Nanobody mutations against a bacterial ArsC family transcriptional regulator

The starting design was a 125-residue nanobody modelled against a bacterial ArsC family transcriptional regulator. All structures and binding effects described here were computed, and none was measured.

Target sequence: MNIQIIGTKKCKDTQKVERFFKDRSIKYHFADLKERGISVGELNKISSGRDPEDLINKNSVTFKKKNFIYMDYNPLEEILEHPDLLVTPIIRSGNRVIIGFDQKAIKSLIEE

Starting nanobody: QVQLVESGGGSVQAGGSLRLSCAASGSTYRVFGYGWFRQAPGKEREGVAALSLIKDKAYYANSVKGRFTVSLDNAKNTVYLQMNSLKPEDTALYYCAASLRDRKELLDPSSYAYWGQGTQVTVSA

Folding the sequences together gives this model.
């Protein structure tokens, strides 16, 4: 099972997901958004079947600084340019994508 | 910045097949789409096939539908154009292009900022 967590070290929900896996001795790869951005390929997988606006962290500094609430913008282009716009954590395994600390969904992921 | 190098061109008789390759390097993680274009002498550059990496979808000009297939090998960062049932009117210089923007019209040359040098395809009767 290849599990990837995309997030930041200071994100509390990211910390909860990491703790959940560590407590169960489940291996995962942590992708720190502060150290690297996200690729178009990763965004394609994450955004599949979702409204791209739902991937935007509207509490982020970049969201407020750019005044996106008042204008049209391309969420996926902006996330690529400014990774802090991406909601965290994101948990990926195969084609499964979970947004946030959804304990029920995460349990379902590791039980299959 | 993305660099593109085409290969696989050559001469073939009508009805034959060729496979073009476009090796991409540089900031390929930022590419939203790849396109194949062609230009015959005295004609305008025209879109042939394109691949959206964010929509995971291929697009084709009507003149090549059913004969050409575009694909991507992510591990090699290489875009392919499989050309079957070739006709003399397919003779052209074929270019690979890349866009770092989420463009609507992927068969339009104006959608692309990065271009290769081209590879010649010649189809004899």
């Amino acid at each position: 099972m290849n599990i990837q967590i995309i997030g930041t070290k200071k994100c509390k929900d990211t910390q909860k997901v990491e703790r959940f896996f560590k407590d169960r001795s489940i291996k995962y790869h942590f992708a720190d958004l502060k150290e690297r951005g996200i690729s178009v390929g990763e965004l394609n997988k994450i955004s599949s079947g979702r409204d791209p606006e739902d991937l935007i962290n509207k509490n982020s500094v970049t969201f407020k600084k750019k005044n996106f609430i008042y204008m049209d913008y391309n969420p996926l282009e902006e996330i690529l340019e400014h990774p802090d716009l991406l909601v965290t954590p994101i948990i990926r395994s195969g084609n499964r994508v979970i947004i946030g600390f959804d304990q029920k969904a995460i349990k379902s992921l590791i039980e299959e | 910045q993305v660099q593109l190098v085409e290969s696989g061109g050559g001469s073939v008789q009508a009805g034959g097949s060729l496979r073009l390759s476009c090796a991409a390097s540089g900031s390929t993680y930022r590419v939203f789409g790849y396109g194949w274009f062609r230009q015959a002498p005295g004609k305008e550059r025209e879109g042939v096939a394109a691949l959206s990496l964010i929509k995971d979808k291929a697009y084709y000009a009507n003149s090549v539908k059913g004969r050409f297939t575009v694909s991507l090998d992510n591990a090699k960062n290489t875009v392919y154009l499989q050309m079957n049932s070739l006709k003399p009117e397919d003779t052209a210089l074929y270019y690979c292009a890349a866009s770092l923007r989420d463009r609507k019209e992927l068969l339009d040359p104006s959608s692309y900022a990065y271009w290769g040098q081209g590879t010649q395809v010649t189809v004899s009767a």

Residues are numbered sequentially along each chain, not by an antibody scheme. The nanobody sat against a patch formed by the target's helical residues Val40, Leu43, Asn44, Leu76, Glu77, Leu80 and Glu81, along with nearby loop residues, including Ser39 and Asn74.

From the nanobody's CDR1, Tyr29 lay against Ser39 and shared a backbone-to-backbone hydrogen bond with Val40. Its neighbour Arg30 rested on Leu80 and formed a salt bridge with Glu81, while Phe32 nestled among Val40, Leu76, Glu77 and Leu80. From CDR2, the backbone of Leu53 hydrogen-bonded to Asn44, and Ile54 touched Val40, Leu43, Asn44 and Leu76. From CDR3, Arg101 and Asp102 both met Glu77, and Asp102 also hydrogen-bonded to Asn74. Each step mutated the running best, initially this design, and was compared with it.

1. R30I and D102R together ranked far lower than the starting design. In CDR1, isoleucine could not replace the salt bridge from Arg30 to the target's Glu81. In CDR3, a long, positive side chain took the place of the short acid that had bonded to the target's Asn74. The variant could not be placed reliably on the target, so its new contacts were unknown, and either mutation might have been responsible.

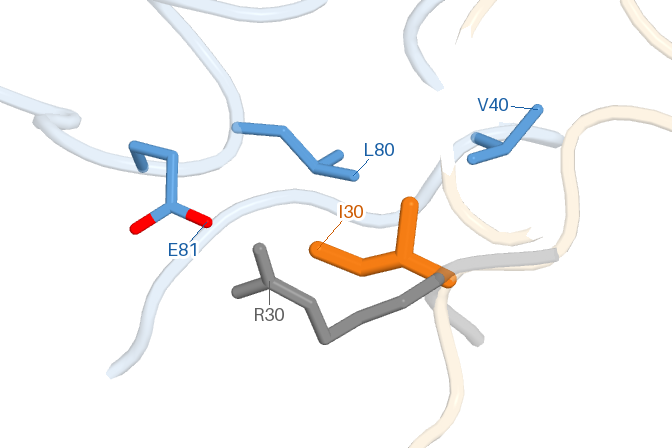
R30I overlaid on the earlier pose near Val40, Leu80 and Glu81, with the old side chain gray, the new one orange and target residues blue. Dashes in these pictures mark polar contacts in a single prediction; the description keeps to bonds found in a majority of the models.

2. R30W was predicted to impair binding severely. Arginine had offered a hydrocarbon stem to the target's Leu80 and a positive tip to Glu81. Tryptophan has ample nonpolar surface, but it is rigid and uncharged, and no dependable binding arrangement emerged. The loss of the salt bridge, the added bulk or both may have been at fault.

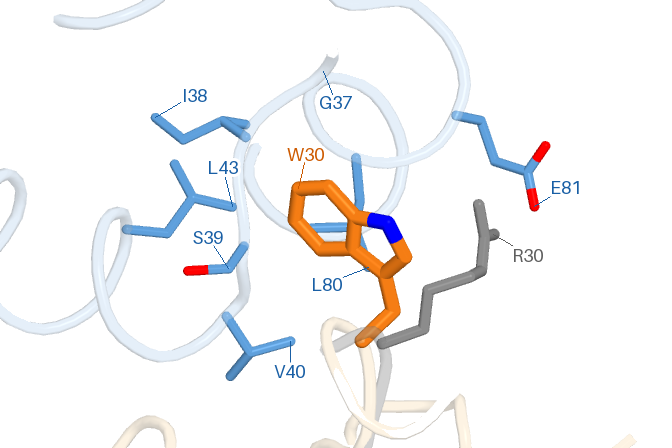
R30W overlaid on the earlier pose, with target residues including Val40, Leu80 and Glu81.

3. With D102T, the design ranked far lower. Asp102 had hydrogen-bonded to the target's Asn74, lain against Glu77 and bonded to that glutamate through its own backbone. Threonine is also small and polar, yet the variant's position on the target became uncertain. A hydroxyl on a branched side chain apparently could not reproduce the geometry or charge of the carboxylate.

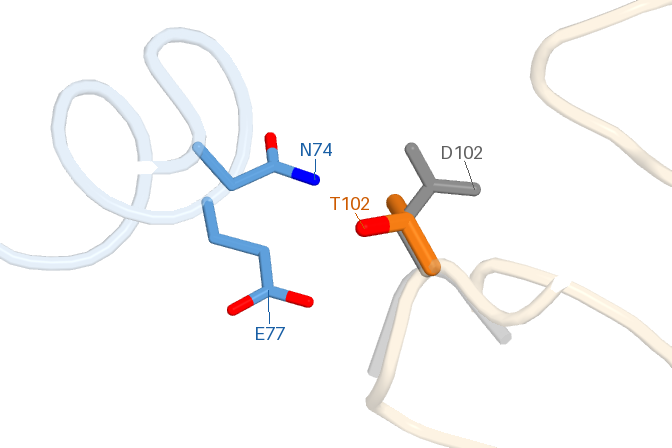
D102T overlaid on the earlier pose beside the target's Asn74 and Glu77.

4. The charge reversal R101D was predicted to impair binding greatly. Arg101 in CDR3 had lain along the target's Glu77 and formed a salt bridge with it. Aspartate is much shorter and would present a negative charge to another negative charge. No trustworthy complex was obtained, but lost attraction and added repulsion were a natural explanation.

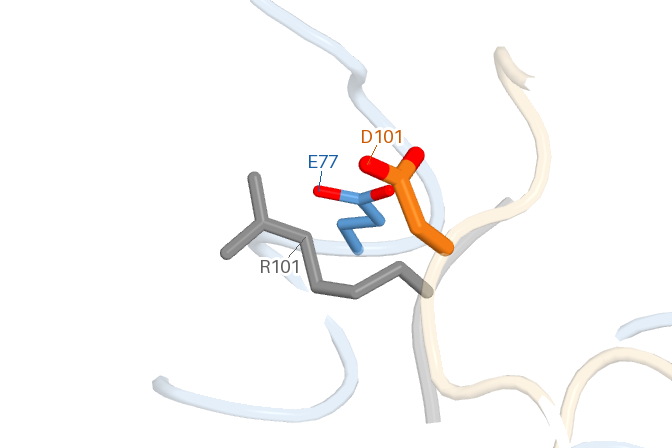
R101D overlaid on the earlier pose next to the target's Glu77.

5. Combining F32V with K55N gave a design that ranked far lower, with no well-defined place on the target. The ring of Phe32 had spanned the target's Val40, Leu76, Glu77 and Leu80, a surface that valine is probably too small to cover. Lys55 in CDR2 had only grazed the target's Asn44. This made F32V the likelier cause, though the two mutations were not separated.

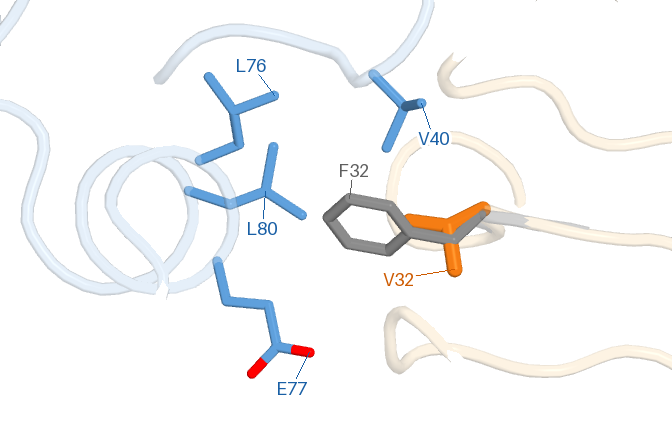
F32V overlaid on the earlier pose among the target's Val40, Leu76, Glu77 and Leu80.

6. Y29I was predicted to impair binding, a clear setback though smaller than the preceding ones. Tyr29 had rested on the target's Ser39 while its backbone bonded to that of Val40. Isoleucine could in principle keep the backbone bond, but the model was too uncertain to show whether it did. Something particular to the tyrosine side chain may have helped seat CDR1. The starting design remained the running best.

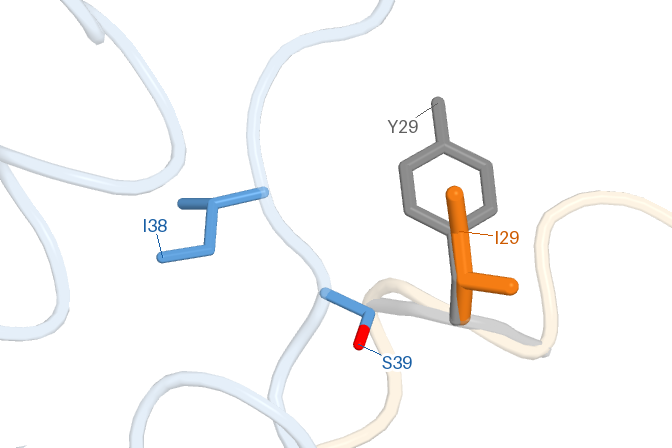
Y29I near the target's Ile38 and Ser39.

7. D102Y ranked far below the running best. A large aromatic side chain replaced the compact acid beside the target's Asn74 and Glu77, and no credible pose resulted. Tyrosine can hydrogen-bond, but its hydroxyl lies much farther from the backbone than aspartate's oxygens. Together with threonine, it suggested that simply offering a polar group was not enough here.

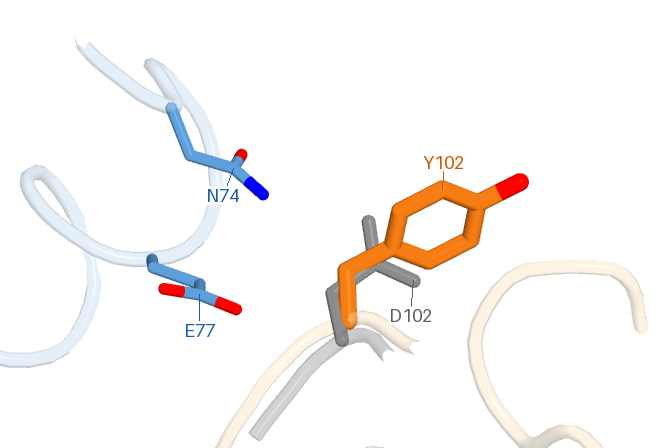
D102Y beside the target's Asn74 and Glu77.

8. R30K and F32W, both in CDR1, were jointly predicted to impair binding sharply. Lysine kept the positive charge that had paired with the target's Glu81, but lacked arginine's broad hydrogen-bonding tip. Tryptophan kept an aromatic ring for the Val40, Leu76 and Leu80 surface, but enlarged it. Conservative as both looked, the variant could not be positioned with confidence, and their separate effects stayed unresolved.

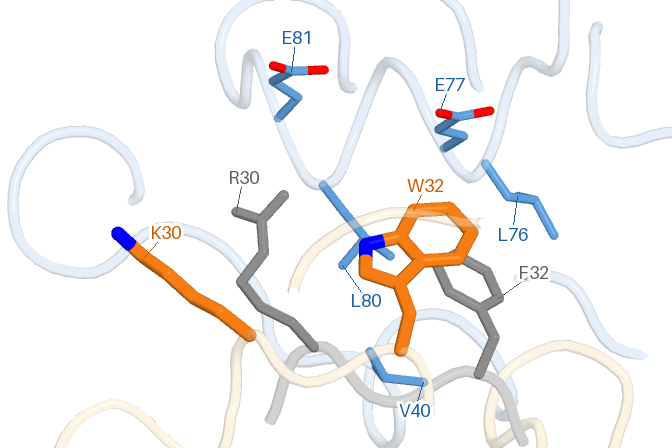
R30K and F32W with the target's Val40, Leu76, Glu77, Leu80 and Glu81.

9. L53V and D56T, both in CDR2, were together predicted to improve binding. Leu53 had bonded to the target's Asn44 through its backbone, whereas Val53 made a nonpolar contact with Val40. Asp56 had only brushed Asn44, and Thr56 now hydrogen-bonded to it. The loop thus kept a bond to the asparagine, whose amide suits a hydroxyl partner, while adding hydrophobic contact. That plausibly explained the gain, although neither mutation could be credited alone. Both were carried forward in the new running best.

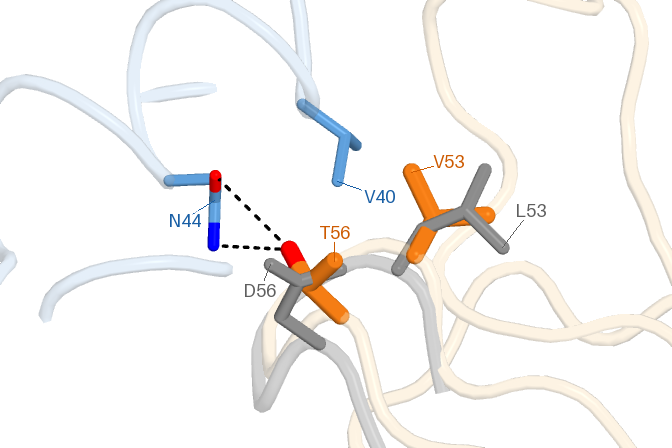
L53V and D56T with the target's Val40 and Asn44.

10. Adding K55Y made the design rank higher than the running best. Lys55 had made only glancing contact with the target's Asn44, while Tyr55 settled against Leu76. The nanobody's Ile54 stopped resting against Asn44, but the trade was favorable overall. The ring probably helped by covering more of the leucine, a nonpolar surface poorly suited to a charged lysine tip. This variant, carrying L53V, K55Y and D56T, became the running best.

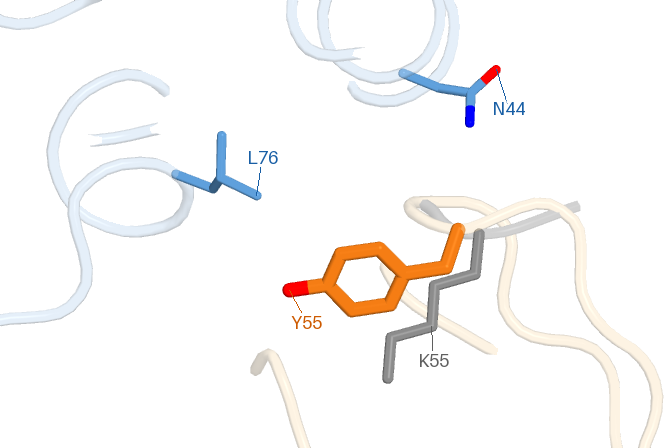
K55Y with the target's Asn44 and Leu76.

11. F32W paired with D102H ranked far lower than the new running best. Tryptophan again enlarged the ring facing the target's Val40, Leu76 and Leu80, while histidine replaced the acid bonded to Asn74 with a bulkier, mostly neutral ring. The binding arrangement became unreliable. Because F32W had been accompanied by another mutation both times, its own cost remained unknown.

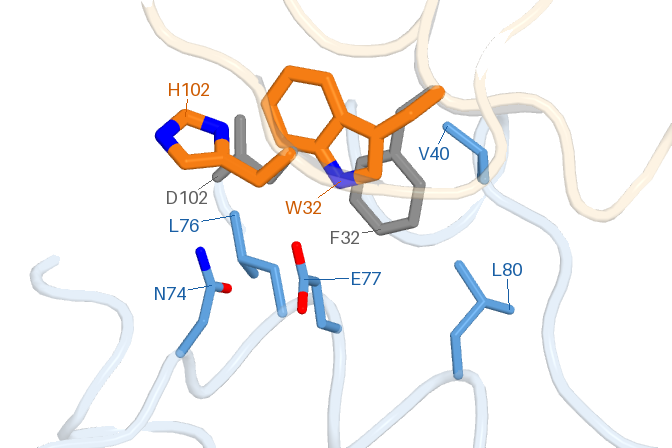
F32W and D102H overlaid on the earlier pose with the target's Val40, Asn74, Leu76, Glu77 and Leu80.

12. A large impairment of binding was predicted for Y29F with V31T. The first removed only the hydroxyl from the ring lying against the target's Ser39. The second put a hydroxyl in place of a methyl on a CDR1 residue that scarcely reached the target's Val40. No convincing complex formed in the model, and the old contacts did not explain so large an effect from either mutation.

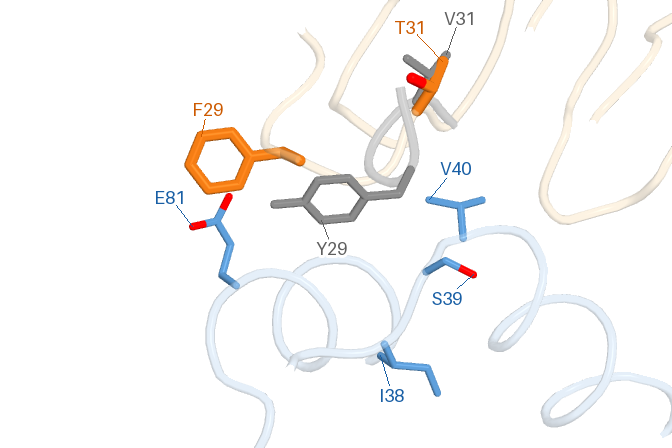
Y29F and V31T overlaid on the earlier pose near the target's Ile38, Ser39, Val40 and Glu81.

13. V31F on its own ranked far lower and left the nanobody's placement in doubt. Val31 had been only marginally in contact with the target's Val40, so lost contact was an unlikely explanation. It lies between the nanobody's Arg30 and Phe32, however, and a bulky ring might have disturbed the loop that presented them.

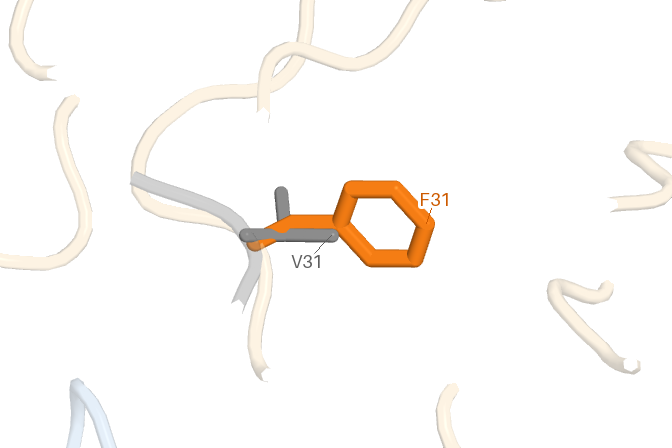
V31F overlaid on the earlier pose, with no target residue close enough to be drawn.

14. V31P, too, was predicted to impair binding heavily, with no reliable pose to inspect. Proline is close to valine in size, but it restricts the backbone and removes an amide hydrogen. Polar, bulky and backbone-constraining replacements had now all appeared in much lower-ranked designs, though threonine was not tested alone. Val31 seemed to matter more for the shape of CDR1 than for its faint contact with the target.

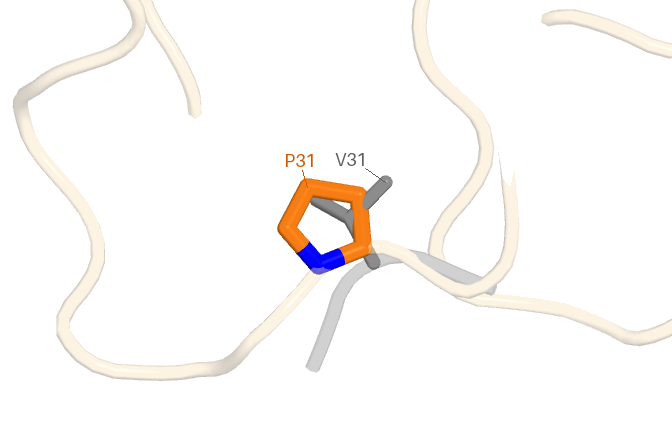
V31P overlaid on the earlier pose, with no target residue near enough to appear.

15. The combination of Y55Q and D102H ranked far lower. Glutamine took away the ring that had covered the target's Leu76, and histidine again displaced the aspartate bonded to Asn74. The new contacts could not be established. Either loss might have contributed, although every variant lacking Asp102 had fallen a long way.

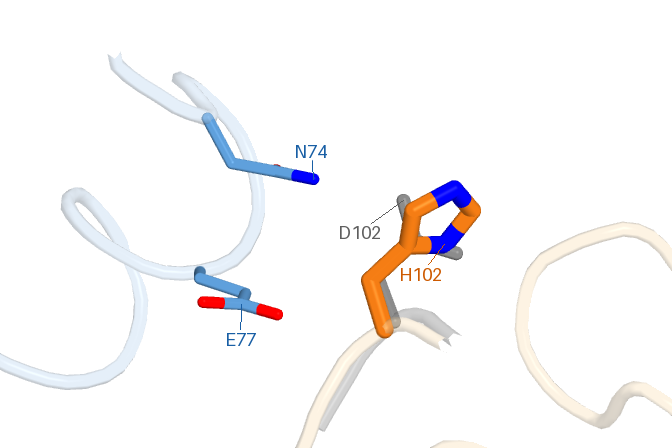
D102H overlaid on the earlier pose beside the target's Asn74 and Glu77.

16. F32M was predicted to impair binding substantially. Here the contacts could be compared directly: Met32 still touched the target's Glu77 and Leu80, but the contacts of Phe32 with Val40 and Leu76 were gone. A slender, flexible side chain apparently could not bridge the patch as the flat ring had, despite being hydrophobic.

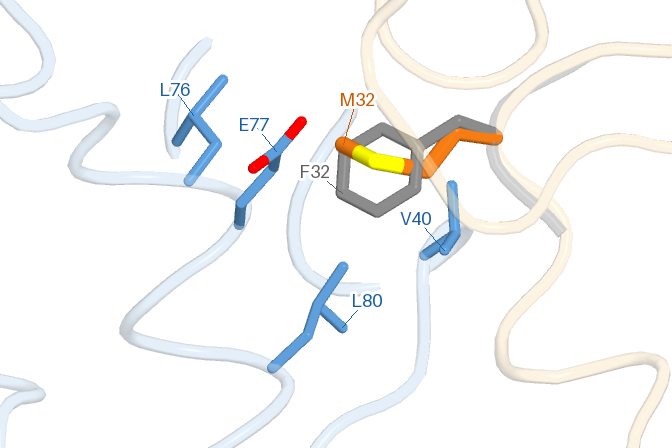
F32M among the target's Val40, Leu76, Glu77 and Leu80.

17. F32Y ranked far lower than the running best. It added just a hydroxyl to the ring lying among the target's Val40, Leu76, Glu77 and Leu80, yet the variant had no dependable pose. The site may have lacked room for that group, or a partner to satisfy it. With the other replacements at this position, the result pointed to a close fit for phenylalanine in both shape and polarity.

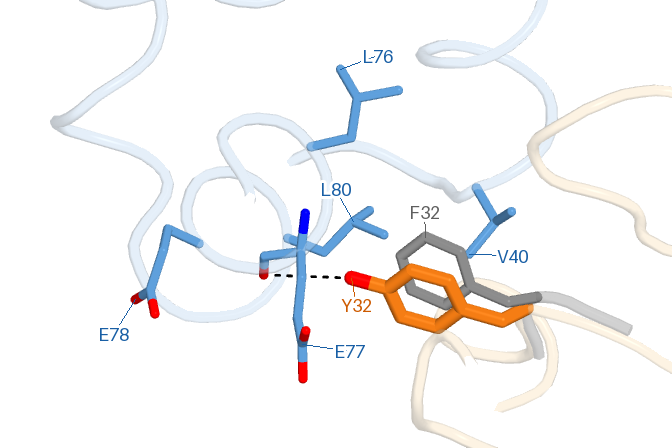
F32Y with the target's Val40, Leu76, Glu77, Glu78 and Leu80.

The best design overall came from step 10 and carried L53V, K55Y and D56T, all in CDR2. It ranked far higher than the start, although confidence in its predicted interface was only moderate.

Final nanobody: QVQLVESGGGSVQAGGSLRLSCAASGSTYRVFGYGWFRQAPGKEREGVAALSVIYTKAYYANSVKGRFTVSLDNAKNTVYLQMNSLKPEDTALYYCAASLRDRKELLDPSSYAYWGQGTQVTVSA

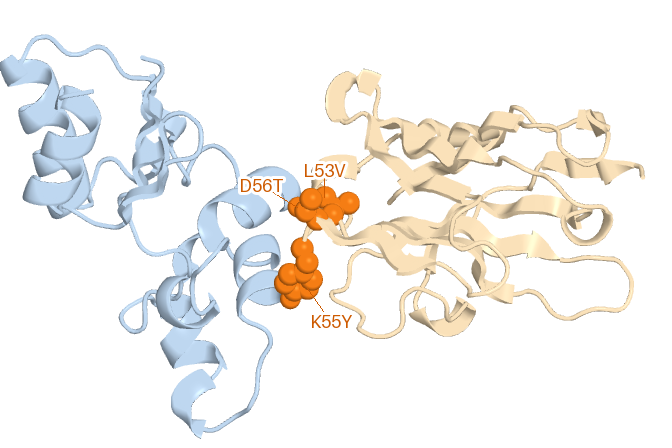
The whole final complex, with the target pale blue, the nanobody pale orange and the side chains that differ from the start as orange spheres.

The predictions favored a binder that covered the target's nonpolar patch of Val40, Leu43, Leu76 and Leu80 with well-fitted side chains. Phenylalanine at nanobody position 32 was central, supported by Ile54 against Val40, Leu43 and Leu76. CDR2 was where gains were found: an aromatic ring at 55 against Leu76, and the pairing of a small hydrophobic residue at 53 against Val40 with a hydroxyl at 56 for Asn44. In the final model, the backbone of Ile54 also bonded to that asparagine.

Around this patch, the predictions favored specific polar partners. Nanobody Arg30 paired with the target's Glu81 and, in the final model, bonded to the backbone of Leu80. Arg101 paired with the target's Glu77, and Asp102 bonded to Asn74 and, through its backbone, to Glu77. Tyr29 and Val31 were best retained, the first lying against the target's Ser39 and the second perhaps supporting the loop. The changes to avoid were an acid at 101, a bulky uncharged ring at 30, a more flexible or more polar residue at 32, any of the tested replacements for Asp102, and bulk or proline at 31, however little that position appeared to touch the target.